Designing a minibinder against a Streptomyces PNKP phosphatase domain

A tryptophan on one of the target's strands is the most distinctive residue of this site, with a largely nonpolar stretch of helix to one side and more polar residues to the other. The target is a polynucleotide kinase PNKP phosphatase domain-containing protein from Streptomyces, possibly just one domain of it, and the binder is a 63-residue miniprotein with two helices.

Target sequence: MTAEWLNDEPPVAPYVADPALPAAVMCDIDGTLALTGDRHVYDFTRCGVDLLNEPVRYALDAFRRAEGDTIVLLSGRSEDHRAETEEWLARHEVPYDELWMRASGDQRRDDVVKAELFDAHVRHRYAVRMSLDDRDRVVAVWRRMGLPTWQVNYGDF

Starting binder: MARDDDYRREIRGAFLSIMRDEVEHFRRKMRRAGRGEYRRVARDFRRKVRDQVATFPYLIGRR

Structure prediction before any mutation:
Amino acid sequence: MTAEWLNDEPPVAPYVADPALPAAVMCDIDGTLALTGDRHVYDFTRCGVDLLNEPVRYALDAFRRAEGDTIVLLSGRSEDHRAETEEWLARHEVPYDELWMRASGDQRRDDVVKAELFDAHVRHRYAVRMSLDDRDRVVAVWRRMGLPTWQVNYGDF
Amino acid sequence: MARDDDYRREIRGAFLSIMRDEVEHFRRKMRRAGRGEYRRVARDFRRKVRDQVATFPYLIGRR
């Protein structure tokens, strides 16, 4: 066993989309579809958690309608909040086909969790055209493996 | 149906909207930045814009 886990960055296998697989786009939720930060000025209770990032929903709808992309949501939110997350997505009419979330009790970094979710549920099932995400560390993982990534919010969180 | 034109128009609109939000975020960061931070904040913004522009061909299917 090598000492590769002493590296702060998770090792990632390169990704080259197999064009024989169904096309897909991956999208994050927190900070990407759901905005929590910069718009709390007039909502002292729930503003950030409930705000939809409209341009991102619009883009997902366009990908799905125009290219027939499967929309796969990968979230660092715990599975403990799946029901709340699905209700929020339905209320905001977010188009999606799959939702994969952090396992209950998993406290590892977002980049590690999302890389594992990709490998377990996405890498071998879809030809992923790109990802939408906001966190610098996660975006770096996607780009390092060779997945085009649209960083859609550079919020301070 | 003119799928390429509709798709490109829709994606271009979303891209411009998000870039507009990024510019406003950058302006906000510059207003809050101390004198020693200006160069770093501007450099980070230029890098983010460059990385975003590089993804555009993939957004419109030109890859």
């Amino acid at each position: 066993m090598t000492a590769e886990w002493l590296n702060d960055e998770p090792p990632v296998a390169p990704y080259v989309a197999d064009p024989a697989l169904p096309a897909a786009v991956m999208c994050d939720i927190d900070g990407t579809l759901a905005l929590t930060g910069d718009r709390h000025v007039y909502d002292f209770t729930r503003c950030g958690v409930d705000l939809l990032n409209e341009p991102v929903r619009y883009a997902l709808d366009a990908f799905r309608r125009a290219e027939g992309d499967t929309i796969v949501l990968l979230s660092g939110r715990s599975e403990d909040h799946r029901a709340e997350t699905e209700e929020w997505l339905a209320r905001h009419e977010v188009p999606y086909d799959e939702l994969w979330m952090r396992a209950s009790g998993d406290q590892r970094r977002d980049d590690v969790v999302k890389a594992e979710l990709f490998d377990a549920h996405v890498r071998h099932r879809y030809a992923v055209r790109m990802s939408l995400d906001d966190r610098d560390r996660v975006v770096a993982v996607w780009r390092r493996m060779g997945l085009p990534t649209w960083q859609v919010n550079y919020g301070d969180f | 149906m003119a799928r390429d034109d509709d798709y490109r128009r829709e994606i271009r609109g979303a891209f411009l909207s998000i870039m507009r939000d990024e510019v406003e975020h950058f302006r906000r960061k510059m207003r809050r930045a101390g004198r020693g931070e200006y160069r770093r904040v501007a450099r980070d913004f230029r890098r983010k814009v460059r990385d975003q522009v590089a993804t555009f061909p993939y957004l419109i299917g030109r890859r």

All structures and binding effects here are computed rather than measured, so they may be mistaken. Target residues are labelled as such, and all others belong to the binder.

At the start, Phe15 and Ile18 on helix 1 and Leu59 on helix 2 surround target Trp150. Tyr7 and Ile11 lie against target Phe63, while Glu10, Lys29 and Asp51 form salt bridges with target Arg65, Asp156 and Arg143, respectively. Each round modifies the current lead, the best design so far, and is compared with it.

1. Tyrosine in place of both Phe26 and Asp44 gives a large predicted gain. Neither original residue touches the target steadily. Tyr44, on helix 2, now packs against target Asp136 and hydrogen bonds to it, while Tyr26, on helix 1, only grazes the target loop from Tyr154 to Asp156. Trading a negative charge for a longer hydrogen bond donor near an aspartate probably matters more, though the two changes are not tested separately. Both carry forward.

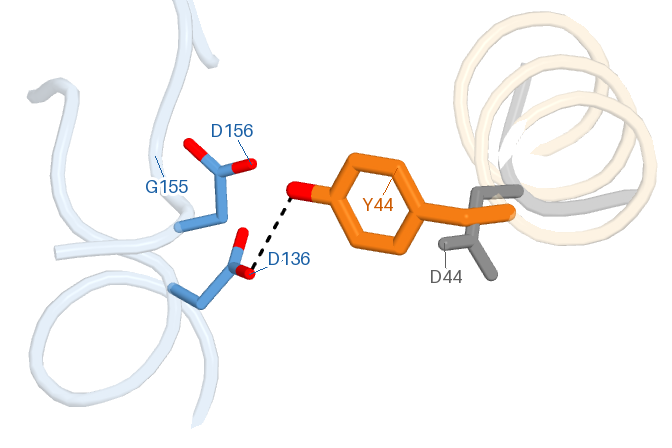
Tyrosine in place of Asp44, with the old side chain gray, the new one orange, and target Asp136, Gly155 and Asp156 blue. Dashes in these pictures mark polar contacts in a single prediction; only those that persist from model to model count as bonds in the text.

2. Alanine in place of Ser17, with tyrosine in place of Phe45, is predicted to impair binding. Ala17 rests on target Pro55 as the serine does, and Tyr45 brushes target Phe157 from a helix 2 position that had no stable contact. The binder also shifts: Ala14 meets target Tyr58 and Ala59, but Tyr7 leaves target Ala62 and Phe63, and Ile11 leaves target Ala59. That trade may explain the loss. Neither substitution is kept.

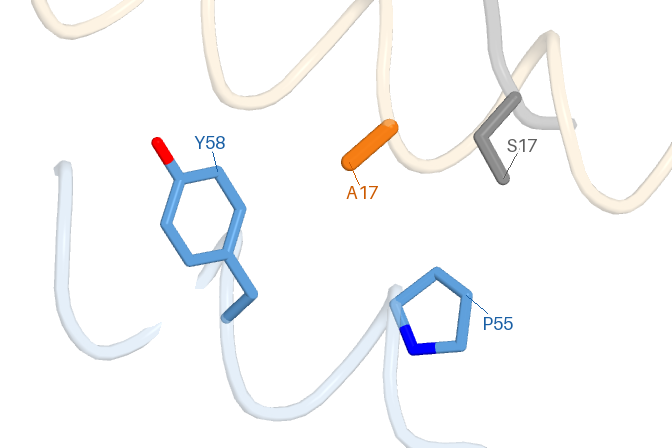
Alanine in place of Ser17, beside target Pro55 and Tyr58.

3. Glutamate in place of Gln52 and isoleucine in place of Leu59 bring a large predicted loss. On helix 2, Glu52 keeps the hydrogen bond to the backbone of target Gln151 but stops packing against that residue. Ile59 adds target Phe63, Arg129 and Pro148 to the leucine's partners, target Met130 and Trp150, while Tyr7 and Ile11 lose some packing. The new charge or the altered branching could be responsible, and touching more residues evidently need not mean fitting better. The current lead stands.

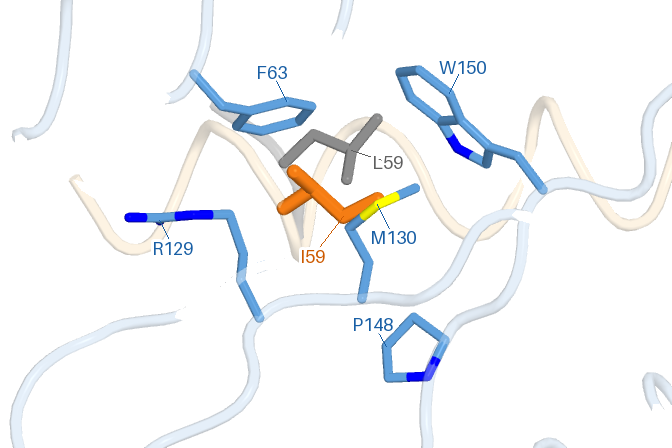
Isoleucine in place of Leu59 among target Phe63, Arg129, Met130, Pro148 and Trp150, with the old binder overlaid on the new pose.

4. With leucine in place of Phe15 and glutamine in place of Arg62, the result is a predicted loss. Leu15 still meets target Trp150 and adds target Met130, while position 62, in the binder's tail, has no lasting contact either way. The pose moves, taking Ile11 off target Ala59 and bringing Asp4 near the like charge of target Glu67. A flat ring at position 15 may help seat the helix. Both substitutions are dropped.

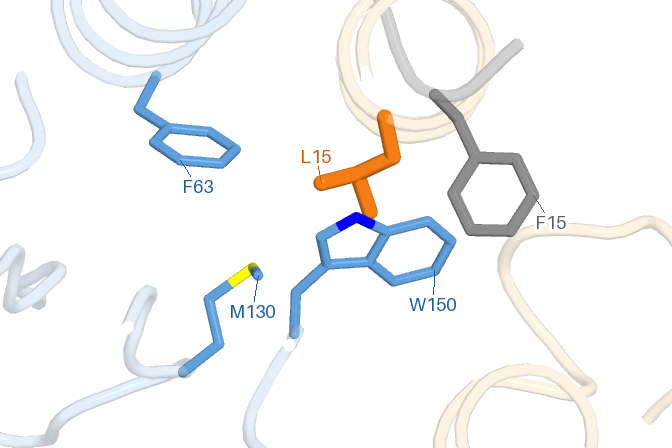
Leucine in place of Phe15, with target Phe63, Met130 and Trp150.

5. Isoleucine in place of Phe15, phenylalanine in place of Ile18 and valine in place of Leu59 are predicted to impair binding greatly. All three positions keep their partners, including target Trp150, and Phe18 adds target Val56, so the contacts do not explain the result. Possibly the surface around the tryptophan is sensitive to side chain shape as well as hydrophobicity. The current lead is unchanged.

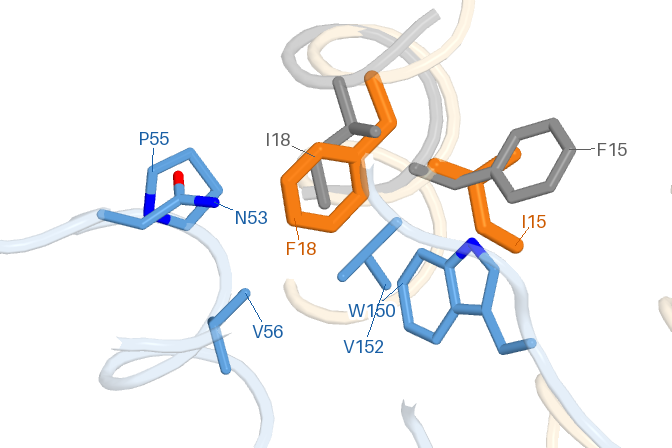
Phenylalanine in place of Ile18 and isoleucine in place of Phe15, near target Pro55, Val56, Trp150 and Val152.

6. Tyrosine in place of Ile18 and asparagine in place of Leu59 produce a large predicted loss. In the current lead, Ile18 sits against target Pro55, Trp150 and Val152, and Leu59 against target Met130 and Trp150. The variant cannot be placed reliably on the target, so its contacts are unknown. A bulky phenol and a polar amide are plausibly poor matches for this nonpolar patch, and neither is kept.

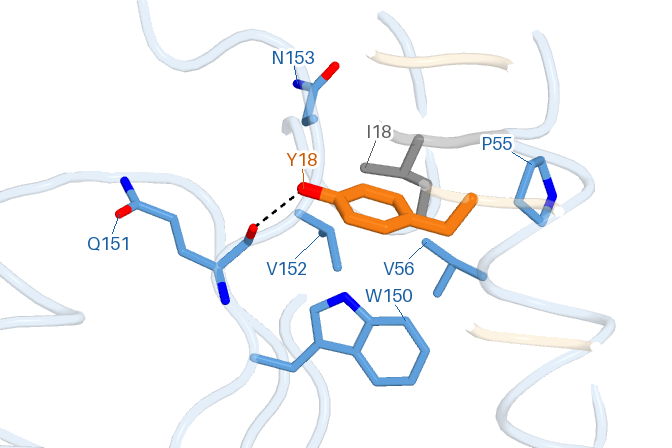
Tyrosine in place of Ile18, shown with target Pro55, Val56 and the stretch from Trp150 to Asn153.

7. Putting glutamate in place of Arg3 and valine in place of Tyr26 leads to a predicted loss. Arg3, at the start of helix 1, hydrogen bonds to the backbone of target Arg65, whereas Glu3 finds no partner. Val26 packs against target Tyr154, which the tyrosine only skims, but the salt bridge from Lys29 to target Asp156 disappears. The lost polar contacts may outweigh the added packing. Arg3 and Tyr26 stay.

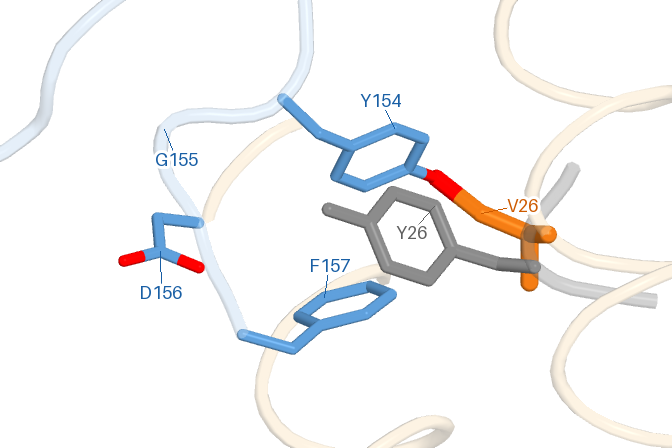
Valine in place of Tyr26, alongside the target's residues Tyr154 to Phe157.

8. Isoleucine in place of Tyr26, with alanine in place of Arg62, is predicted to impair binding severely. No dependable pose emerges, which the old contacts do little to explain: Tyr26 touches the target loop only lightly, and Arg62 has no steady partner. Both positions have now appeared in other losing pairs, so either could have an indirect role. The variant is set aside.

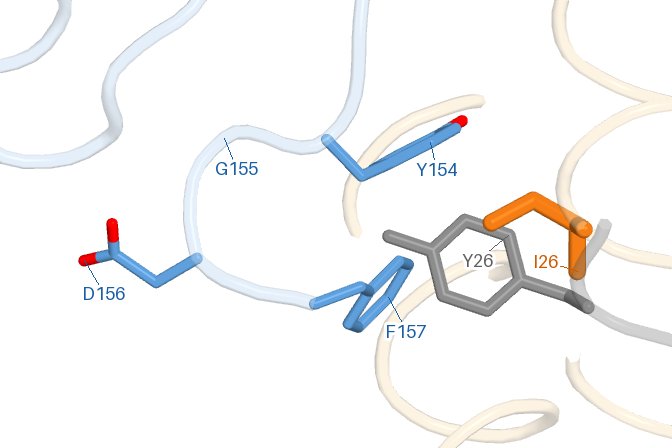
Isoleucine in place of Tyr26, with target Tyr154, Gly155, Asp156 and Phe157.

9. Glutamate in place of Asp51 and leucine in place of the binder's Tyr58, both on helix 2, give a predicted loss. Glu51 preserves the salt bridge to target Arg143, but Leu58 gives up the ring's contact with target Pro148. Nearby, Thr55 loses its hydrogen bond to the backbone of target Thr149 and its packing against target Trp150. Aromatic rings stack well on proline, making position 58 the likelier cause. The current lead is retained.

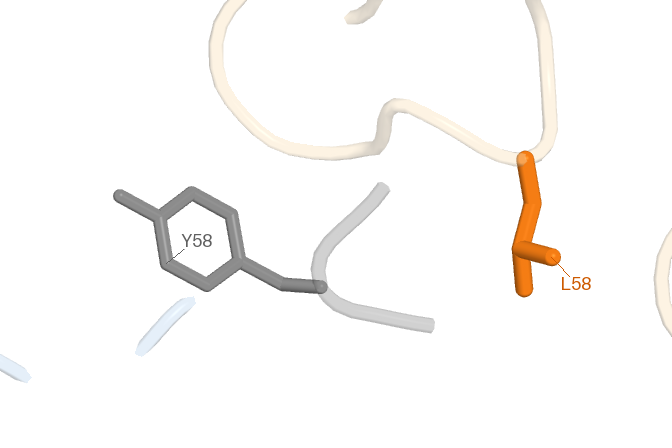
Leucine in place of binder Tyr58, with the old binder overlaid on the new pose and no target residue near enough to draw.

10. Arginine in place of His25, leucine in place of Val41 and asparagine in place of Gln52 are predicted to improve binding. Where His25 leans on target Tyr154, Arg25 hydrogen bonds to target Asn153 and the backbone of target Val152. Leu41 reaches target Tyr154 from helix 2, which the shorter valine does not. Asn52 retains the glutamine's contacts with target Gln151, adding packing against target Trp150 and a hydrogen bond to target Arg143. Each could contribute, and all three join the current lead.

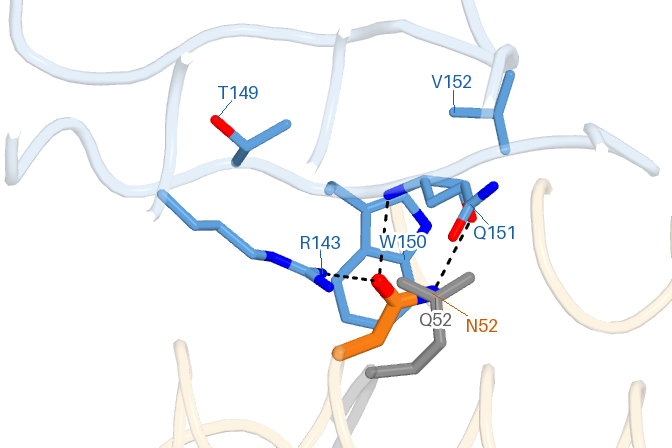
Asparagine in place of Gln52, with target Arg143 and the target's residues Thr149 to Val152.

11. Leucine in place of both Pro57 and Ile60 yields a predicted gain. Neither position contacts the target steadily, before or after. Elsewhere, Ile11 and Ile18 pick up target Trp150, while Phe15 leaves target Phe63 and Met130. Proline cannot donate a backbone hydrogen bond, so replacing it may make helix 2 more regular and change how the helices sit, although Leu60 could also matter. Both are carried forward.

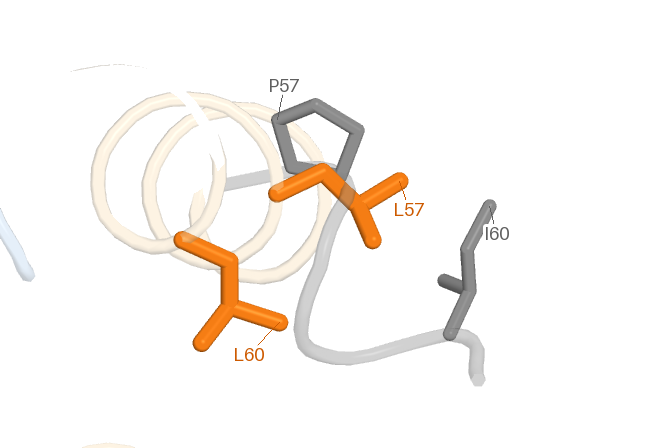
Leucine in place of Pro57 and Ile60, with no target residue close enough to show.

12. Tryptophan in place of Ser17 and histidine in place of Thr55 leave predicted binding about the same. Trp17 covers target Glu54, Pro55 and Tyr58, a surface the serine hardly reaches. His55 keeps the hydrogen bond to the backbone of target Thr149 and gains target Arg143, but no longer packs against target Thr149 or Trp150. The effects may cancel, or both may be small. Neither substitution is adopted.

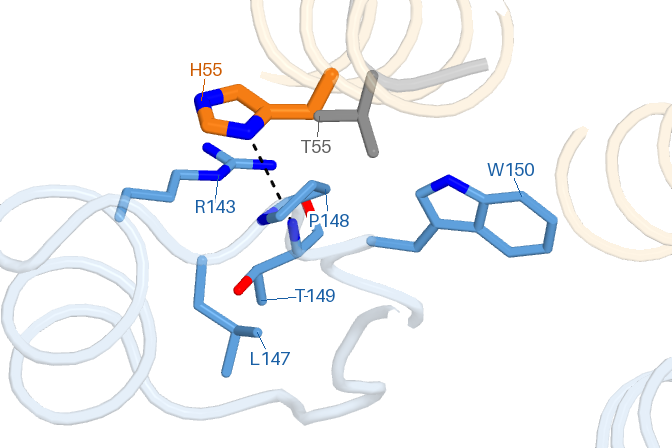
Histidine in place of Thr55, near target Arg143, Pro148, Thr149 and Trp150.

13. For proline in place of Ala14 and phenylalanine in place of Arg25, the outcome is a predicted loss. Pro14 stays against target Tyr58 and Ala59 but exchanges target Trp150 for target Pro55, and Ile18 also loses the tryptophan. Phe25 packs against target Tyr154 but cannot make the arginine's hydrogen bonds. Either a proline within helix 1 or those missing bonds could account for it. The current lead holds.

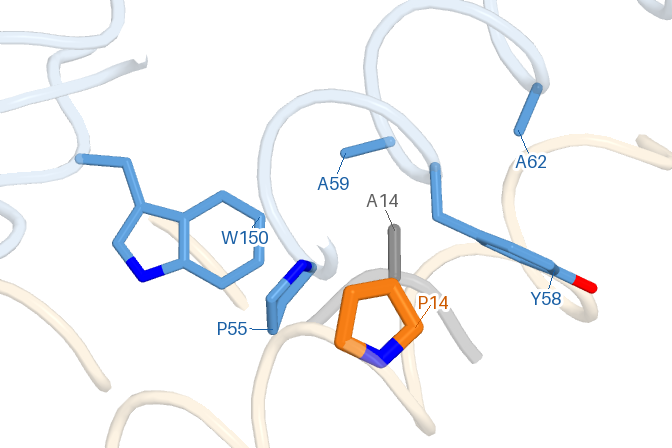
Proline in place of Ala14, with target Pro55, Tyr58, Ala59, Ala62 and Trp150.

14. Valine in place of Glu22, with glutamate in place of Asp51, is predicted to improve binding. Val22, on helix 1, gives up a hydrogen bond to the backbone of target Asn153 but still packs against target Val152, which may prefer a nonpolar neighbour. Glu51 pairs with target Arg143 as the aspartate does. Its presence in a gain points further toward Leu58 as the problem in round 9, without showing that Glu51 itself helps. Both substitutions enter the current lead.

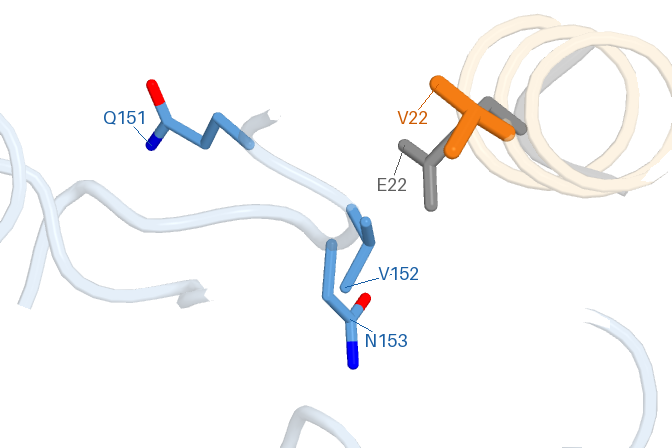
Valine in place of Glu22, beside target Gln151, Val152 and Asn153.

15. Threonine in place of Arg12 and serine in place of Gly61 make essentially no difference to predicted binding. Position 12 on helix 1 and position 61 at the end of helix 2 lack stable target contacts in both versions, which fits the neutral result. Neither change is taken up.

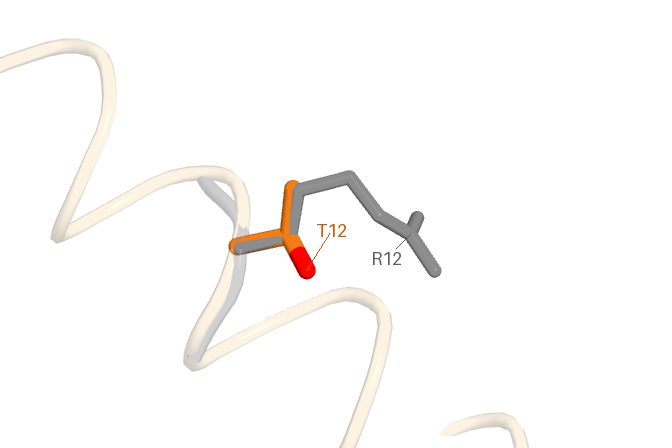
Threonine in place of Arg12, with no target residue within drawing range.

16. Tyrosine in place of Phe15, arginine in place of Lys29 and serine in place of Asn52 cause a large predicted loss. Tyr15 remains on target Trp150, and position 29 moves from target Tyr154 to target Phe157. Ser52 loses the asparagine's packing against target Trp150 and its hydrogen bonds with target Trp150 and Gln151, merely brushing target Tyr154. Losing that hold on the strand looks like the main cost, though it is not isolated. All three are discarded.

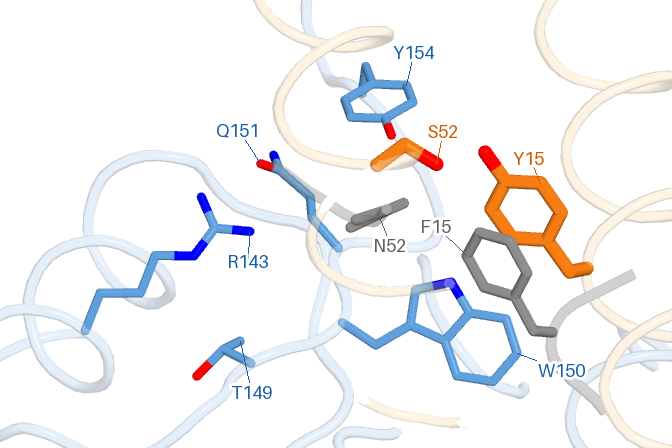
Serine in place of Asn52 and tyrosine in place of Phe15, with target Arg143, Thr149, Trp150, Gln151 and Tyr154.

17. With tyrosine in place of Phe15 and valine in place of Ile18, predicted binding is about level. Tyr15 again rests on target Trp150. The smaller Val18 keeps target Pro55 and Val152 but not target Ala59, and Ile11 slips off the tryptophan. Tyrosine thus seems tolerated at position 15, suggesting that the loss in round 16 comes from Ser52, Arg29 or both. The current lead remains.

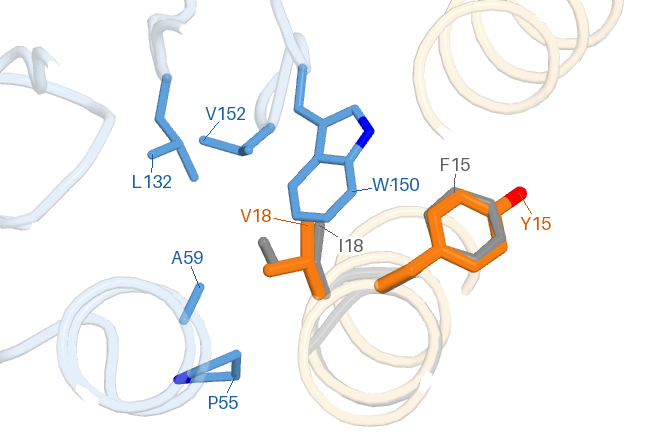
Valine in place of Ile18 and tyrosine in place of Phe15, among target Pro55, Ala59, Leu132, Trp150 and Val152.

The best design overall comes from round 14 and represents a large predicted gain over the start, with a confidently modelled interface. It carries Val22, Arg25, Tyr26, Leu41, Tyr44, Glu51, Asn52, Leu57 and Leu60.

Final binder: MARDDDYRREIRGAFLSIMRDVVERYRRKMRRAGRGEYRRLARYFRRKVRENVATFLYLLGRR

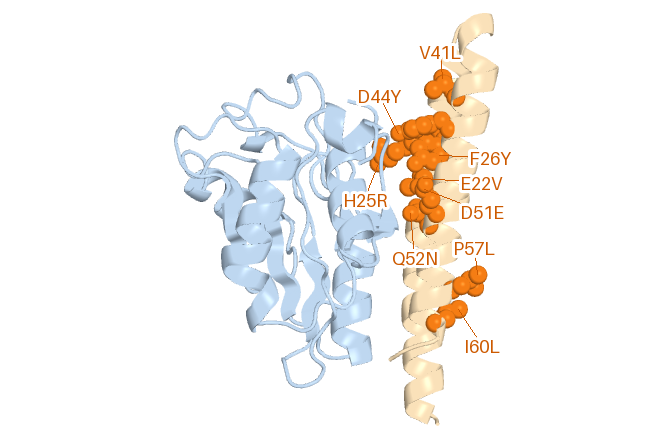
The whole final complex, with the target pale blue, the binder pale orange and side chains that differ from the start as orange spheres.

The predictions favor a binder that encloses target Trp150 and the adjoining nonpolar surface with Ile11, Ala14, Phe15, Ile18, Val22, Phe56 and Leu59. Shape appears to matter: an aromatic ring at position 15, isoleucine or valine at 18, and leucine at 59. Because substitutions always come in groups here, these individual preferences are inferences.

Around that core, the favored design hydrogen bonds to the target's strand through a neutral amide at position 52 and through Thr55, and lays an aromatic ring at 58 on target Pro148. Acidic side chains at 10 and 51 meet target Arg65 and Arg143. Tyr44, Lys48 and Arg40 serve the acidic patch of target Asp136 and Asp156, while Arg25 lies against target Asn153.

The predictions argue against proline within the helices, large rings at position 18, and polar or beta-branched residues at 59. They also discourage glutamate or serine at 52, and aliphatic replacements for the rings at 15, 26 and 58.